How can a small protein grip a patch made largely of leucine, valine, isoleucine and proline, with arginines at its edges? Nonpolar side chains offer no hydrogen bonds to steer a partner, and charged ones are costly to remove from water. This is the problem that a site on a Branchiibius polyketide cyclase poses to a helical minibinder of 79 residues.

Target sequence: MRRQVAVRGDAPLEVAWHRYVDLDAWPDWSPQIRGVLCDQRTLAPGLRGTVQGLLGVGVPFEVLSVDTAARQWVWRASLLGSAVEMTHLLRTDGDQTVATLIAEGPAIVVLPYLPLATVALGRLTRA

Starting binder: GEEEVEEEFIEYVREAIGRLIKMLRGDNLEEIRILAIFRIEVLAVMKDMDDEEREDFRKEVEEAMSELEEEILEEEEED

All structures and binding effects here are computed predictions, unmeasured and possibly mistaken. Every swap is made in the binder, and each design is compared with the baseline, meaning the best design so far.

Problem. What happens with isoleucine in place of Phe38 and asparagine in place of Glu60?

Solution. Predicted binding is weaker. In helix 2, Phe38 lies against the target's Pro112 and Leu116, whereas isoleucine reaches only Pro112. In helix 3, position 60 keeps target Pro115 but loses Thr118. Both new side chains are smaller and cover less surface, so either could be responsible.

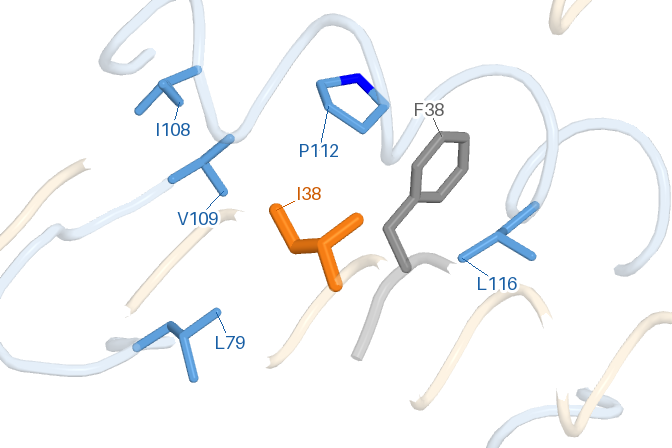
Isoleucine (new, orange) in place of Phe38 (old, gray), with target residues in blue, including Pro112 and Leu116. Here and below, any dashes link polar atoms that lie close in one sampled model; the description keeps to bonds found in a majority of the models.

Problem. How does a design fare with lysine in place of Asn28 and methionine in place of Val45?

Solution. It is far inferior by the score. Loop position 28 has no lasting contact either way, and methionine in helix 2 meets the same target residues as valine: Pro31, Leu116 and Val119. Binder Glu41 loses its hydrogen bond to target Gln32 and its contact with Leu116, but neither swap can be singled out as the cause.

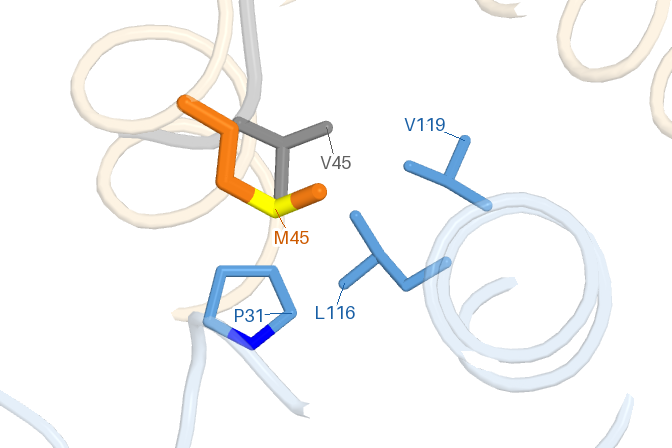
Methionine in place of Val45, beside target Pro31, Leu116 and Val119.

Problem. What is the effect of tryptophan in place of Ala64?

Solution. The swap is predicted to be harmful. Alanine in helix 3 touches target Pro115, and tryptophan adds Leu111 and Pro112. However, binder Glu41 loses its hydrogen bond and binder Glu71 leaves target Ala107. The bulky ring may gain local contact at the expense of the overall fit.

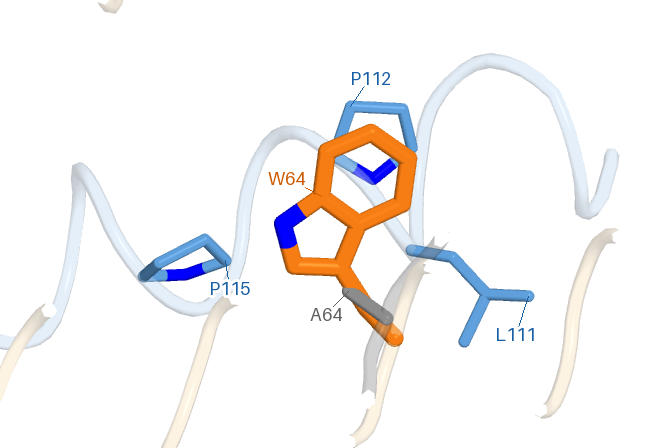
Tryptophan in place of Ala64, with target Leu111, Pro112 and Pro115.

Problem. What follows from lysine in place of Glu41 and isoleucine in place of Leu68?

Solution. This design is inferior by the score. Lysine in helix 2 still hydrogen-bonds to target Gln32 but misses Leu116. In helix 3, Leu68 spans target Ala107, Ile108 and Leu111, while isoleucine, which branches nearer the backbone, retains only Leu111. The charge reversal and the altered shape could each contribute.

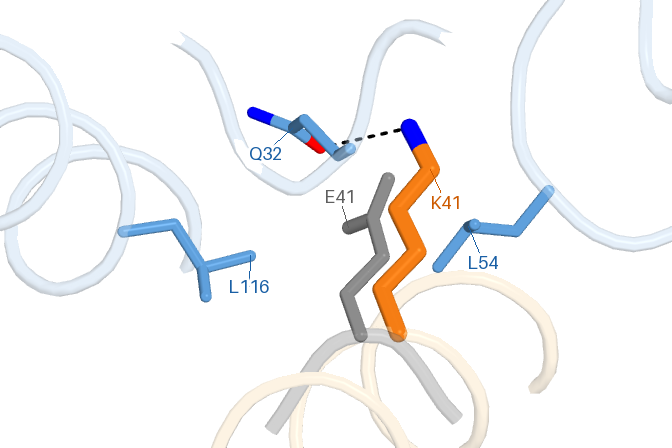
Lysine in place of Glu41, near target Gln32, Leu54 and Leu116.

Problem. What does tryptophan in place of Ile40 do?

Solution. Predicted binding is much weaker. Either side chain rests on target Leu55 from helix 2. Elsewhere, binder Glu41 loses its hydrogen bond and its contacts with target Leu54 and Leu116, while binder Leu20 and Leu24 join the interface. This suggests that the large ring shifts how the binder sits.

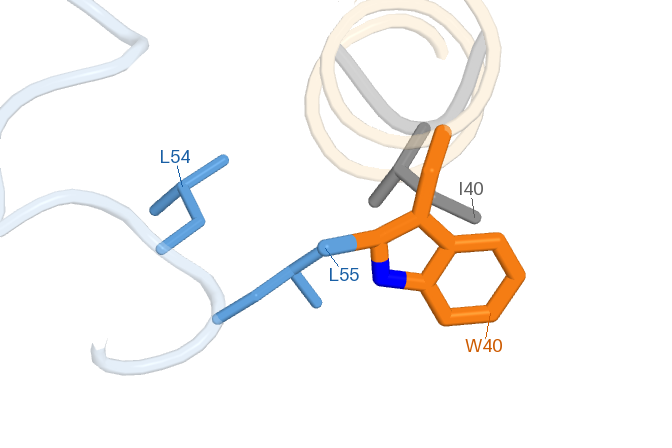
Tryptophan in place of Ile40, beside target Leu54 and Leu55.

Problem. How does glutamate in place of Asp50 compare?

Solution. It is superior by the score, and this design becomes the baseline. The swap lengthens a loop side chain by one carbon and preserves its negative charge. Neither version touches the target consistently in this comparison, so the contacts leave the gain unexplained.

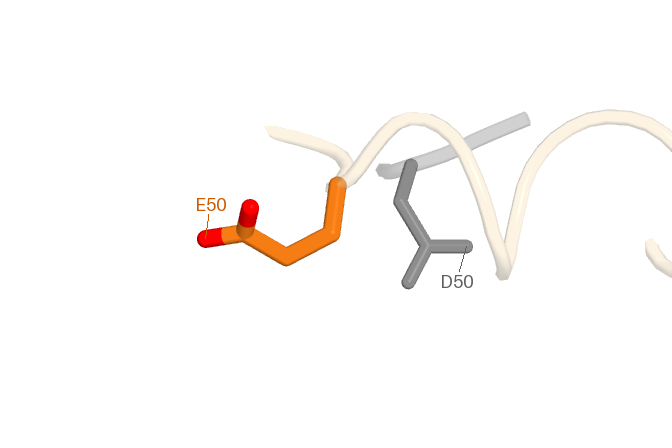
Glutamate in place of Asp50, with no target residue near enough to draw.

Problem. What happens with isoleucine in place of Glu41?

Solution. Predicted binding is about unchanged, and the baseline stays. Isoleucine keeps target Leu116 but gives up Leu54 and the hydrogen bond to Gln32. Binder Glu53 gains a salt bridge to target Arg123, which may offset those losses.

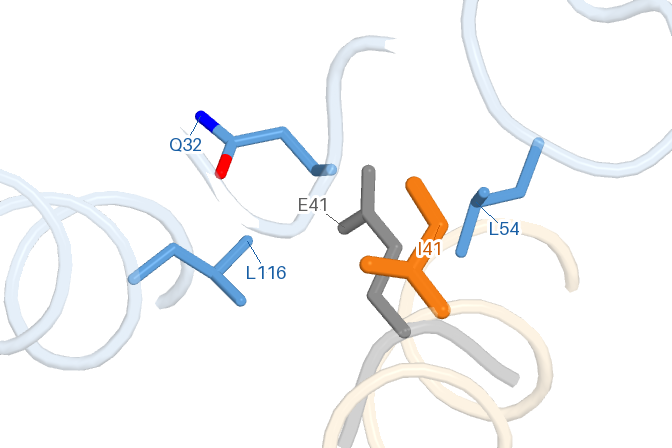
Isoleucine in place of Glu41, with target Gln32, Leu54 and Leu116.

Problem. What results from phenylalanine in place of Val45 and asparagine in place of Glu60?

Solution. Predicted binding is stronger, and both swaps join Glu50 in the baseline. Phenylalanine keeps target Pro31, Leu116 and Val119 and adds Gln32, which binder Glu41 releases. Position 60 stays on target Pro115. The binder also engages target Arg123 through a backbone hydrogen bond involving Asp48 and a salt bridge from Glu53. The ring plausibly fills this mostly nonpolar patch better, although neither swap is tested alone.

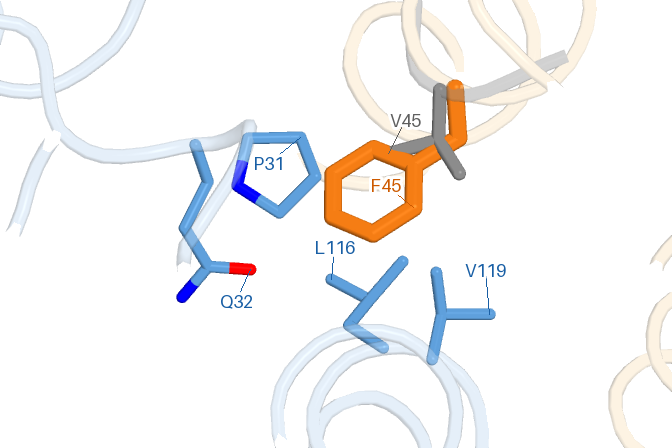
Phenylalanine in place of Val45, among target Pro31, Gln32, Leu116 and Val119.

Problem. How does a design fare with glutamine in place of Ala64?

Solution. It is far inferior by the score. Glutamine hydrogen-bonds to target Arg3 and touches Leu111 and Leu114, but leaves Pro115. Binder Ile34 and Phe38 each lose a contact too. Together with the tryptophan result, this suggests that close seating needs a small residue here.

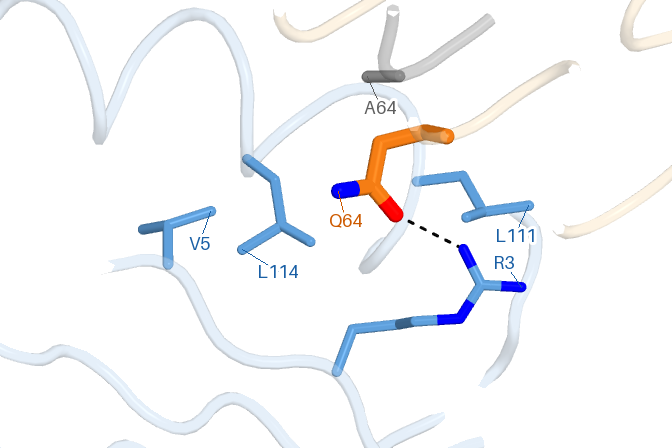
Glutamine in place of Ala64 near target Arg3, Leu111 and Leu114, with the old binder overlaid on the new pose.

Problem. What does isoleucine in place of Glu41 do in the current baseline?

Solution. It is predicted to be very harmful. Glu41 lies against target Leu54 and Leu116, but the variant cannot be placed reliably on the target, leaving no new contacts to interpret. The same swap is neutral before Phe45 and Asn60 arrive, so its effect appears to depend on the surrounding sequence.

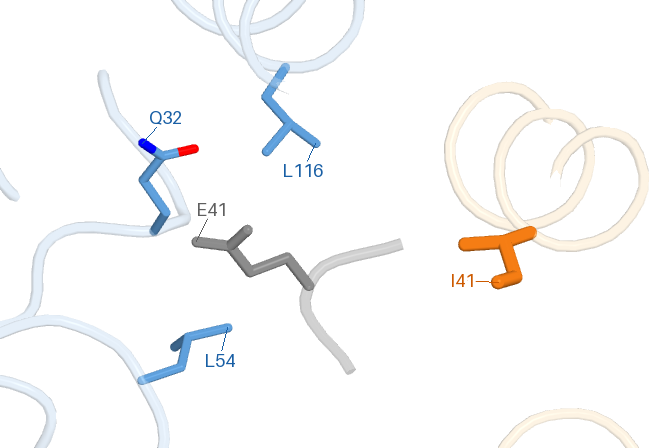
Isoleucine in place of Glu41, overlaid on the earlier design's pose beside target Gln32, Leu54 and Leu116.

Problem. What follows from lysine in place of Ile34 and glutamine in place of Ala64?

Solution. Predicted binding is weaker. Ile34, in helix 2, nestles among target Leu79, Leu80 and Ile108. Lysine trades Leu79 for Val109 and hydrogen-bonds to target Ser82 and the Leu80 backbone, while glutamine touches target Leu111, Leu114 and Pro115. The new bonds may not repay the cost of putting polar groups against a greasy surface.

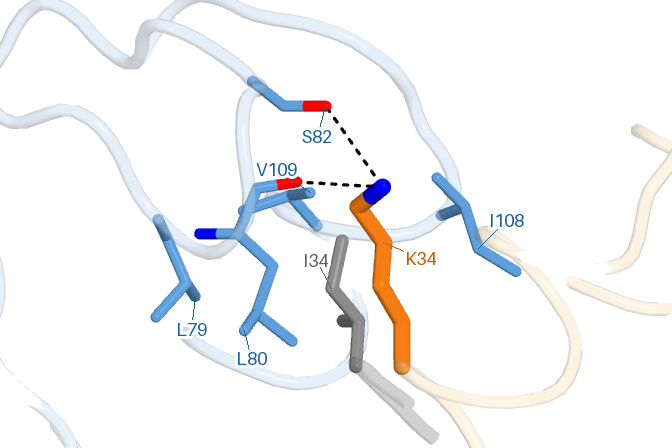
Lysine in place of Ile34, with target Leu79, Leu80, Ser82, Ile108 and Val109.

Problem. What about lysine in place of Ile34 alone?

Solution. The design is far inferior by the score. Lysine touches only target Leu80, and its charge probably suits this nonpolar cluster poorly. Lys34 and Gln64 each do more predicted harm alone than together, so their effects do not simply add.

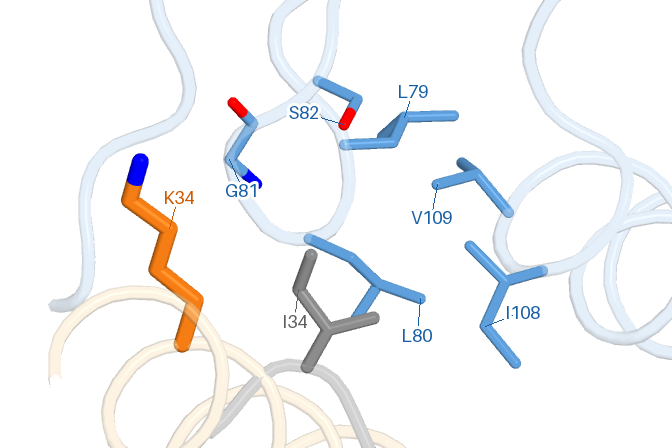
Lysine in place of Ile34, near target Leu79, Leu80, Gly81, Ser82 and Ile108.

Problem. What is the effect of threonine in place of Ile34?

Solution. This swap is predicted to be harmful. Threonine holds on to target Leu80 and Ile108 but loses Leu79. It branches like isoleucine yet is shorter and more polar, which suggests that nonpolar reach matters here.

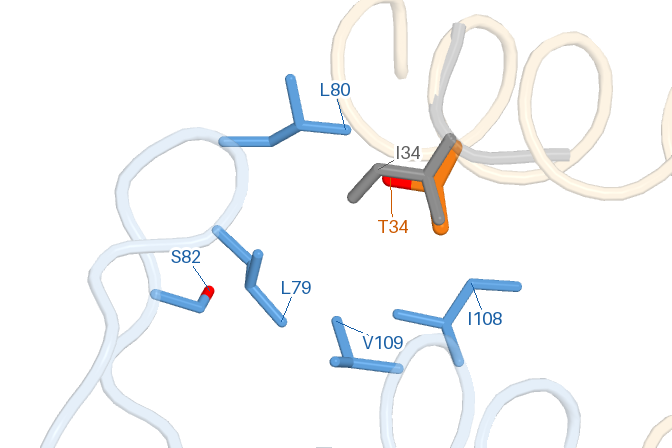
Threonine in place of Ile34, beside target Leu79, Leu80 and Ile108.

Problem. What happens with glycine in place of Leu29 and leucine in place of Met49?

Solution. The pair is predicted to be harmless, with no clear gain, and is not kept. Position 29 in helix 2 makes no persistent target contact, and leucine at loop position 49 meets target Val119 as methionine does. Binder Glu53 loses its salt bridge to target Arg126 at little apparent cost.

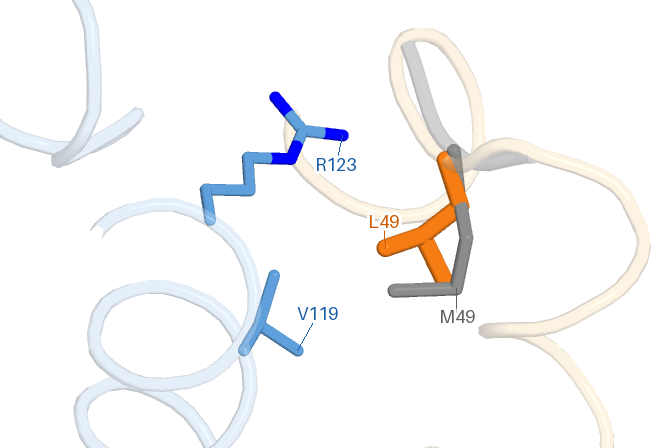
Leucine in place of Met49, with target Val119 and Arg123.

Problem. How does alanine in place of Phe38 compare?

Solution. Predicted binding is much weaker. The ring covers target Pro112, Pro115 and Leu116, whereas alanine keeps no stable contact. Binder Glu41, Asp48 and Met49 also lose interactions. The likely reason is that a methyl group leaves a gap in the middle of the interface.

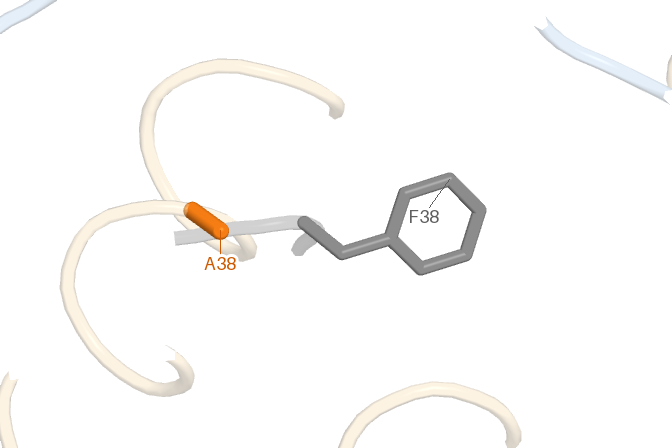
Alanine in place of Phe38, with the old binder overlaid on the new pose and no target residue near enough to draw.

Problem. What does glutamate in place of Ala44 do?

Solution. The design is about level by the score, so the baseline stands. Alanine in helix 2 only grazes target Leu54, while glutamate rests against it and forms a salt bridge with target Arg34. Binder Asp48 loses its bridge to target Arg123, so the gain and loss may cancel.

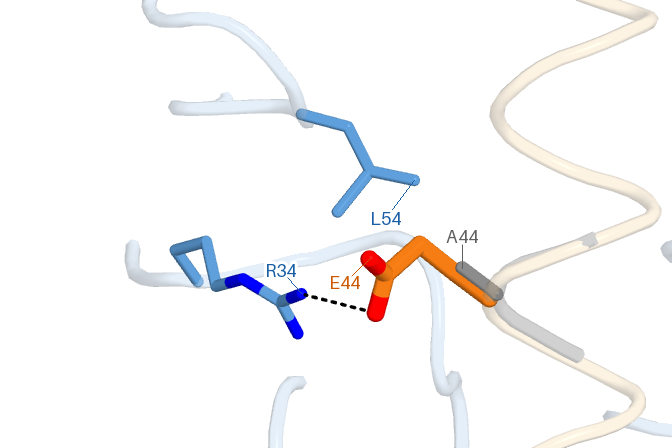
Glutamate in place of Ala44, beside target Arg34 and Leu54.

The best design overall has phenylalanine in place of Val45, glutamate in place of Asp50 and asparagine in place of Glu60. Its predicted binding is stronger than that of the starting binder, and its interface is modelled with confidence.

Final sequence: GEEEVEEEFIEYVREAIGRLIKMLRGDNLEEIRILAIFRIEVLAFMKDMEDEEREDFRKNVEEAMSELEEEILEEEEED

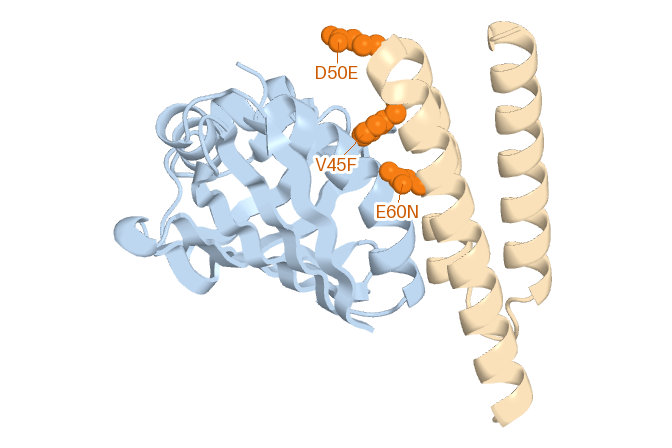
The whole final complex, with the target pale blue, the binder pale orange and the side chains that differ from the start as orange spheres.

Against this target, the predictions favor a largely nonpolar face on binder helix 2: isoleucine at 34 for target Leu79, Leu80 and Ile108, and a large ring at 38 for Pro112, Pro115 and Leu116. Binder Phe45 is favored in combination with Asn60, and in that setting Glu41 is best retained. On helix 3, a small alanine at 64 is preferred, while Phe57 and Leu68 supply further nonpolar contact.

Around the edge, acidic binder residues pair with target arginines in the final model: Asp48 with Arg123, Glu50 with Arg126, Glu53 with both, and Glu67 with Arg3. The predictions disfavor polar residues at 34, smaller ones at 38, tryptophan at 40 and larger ones at 64, even when such swaps create new contacts.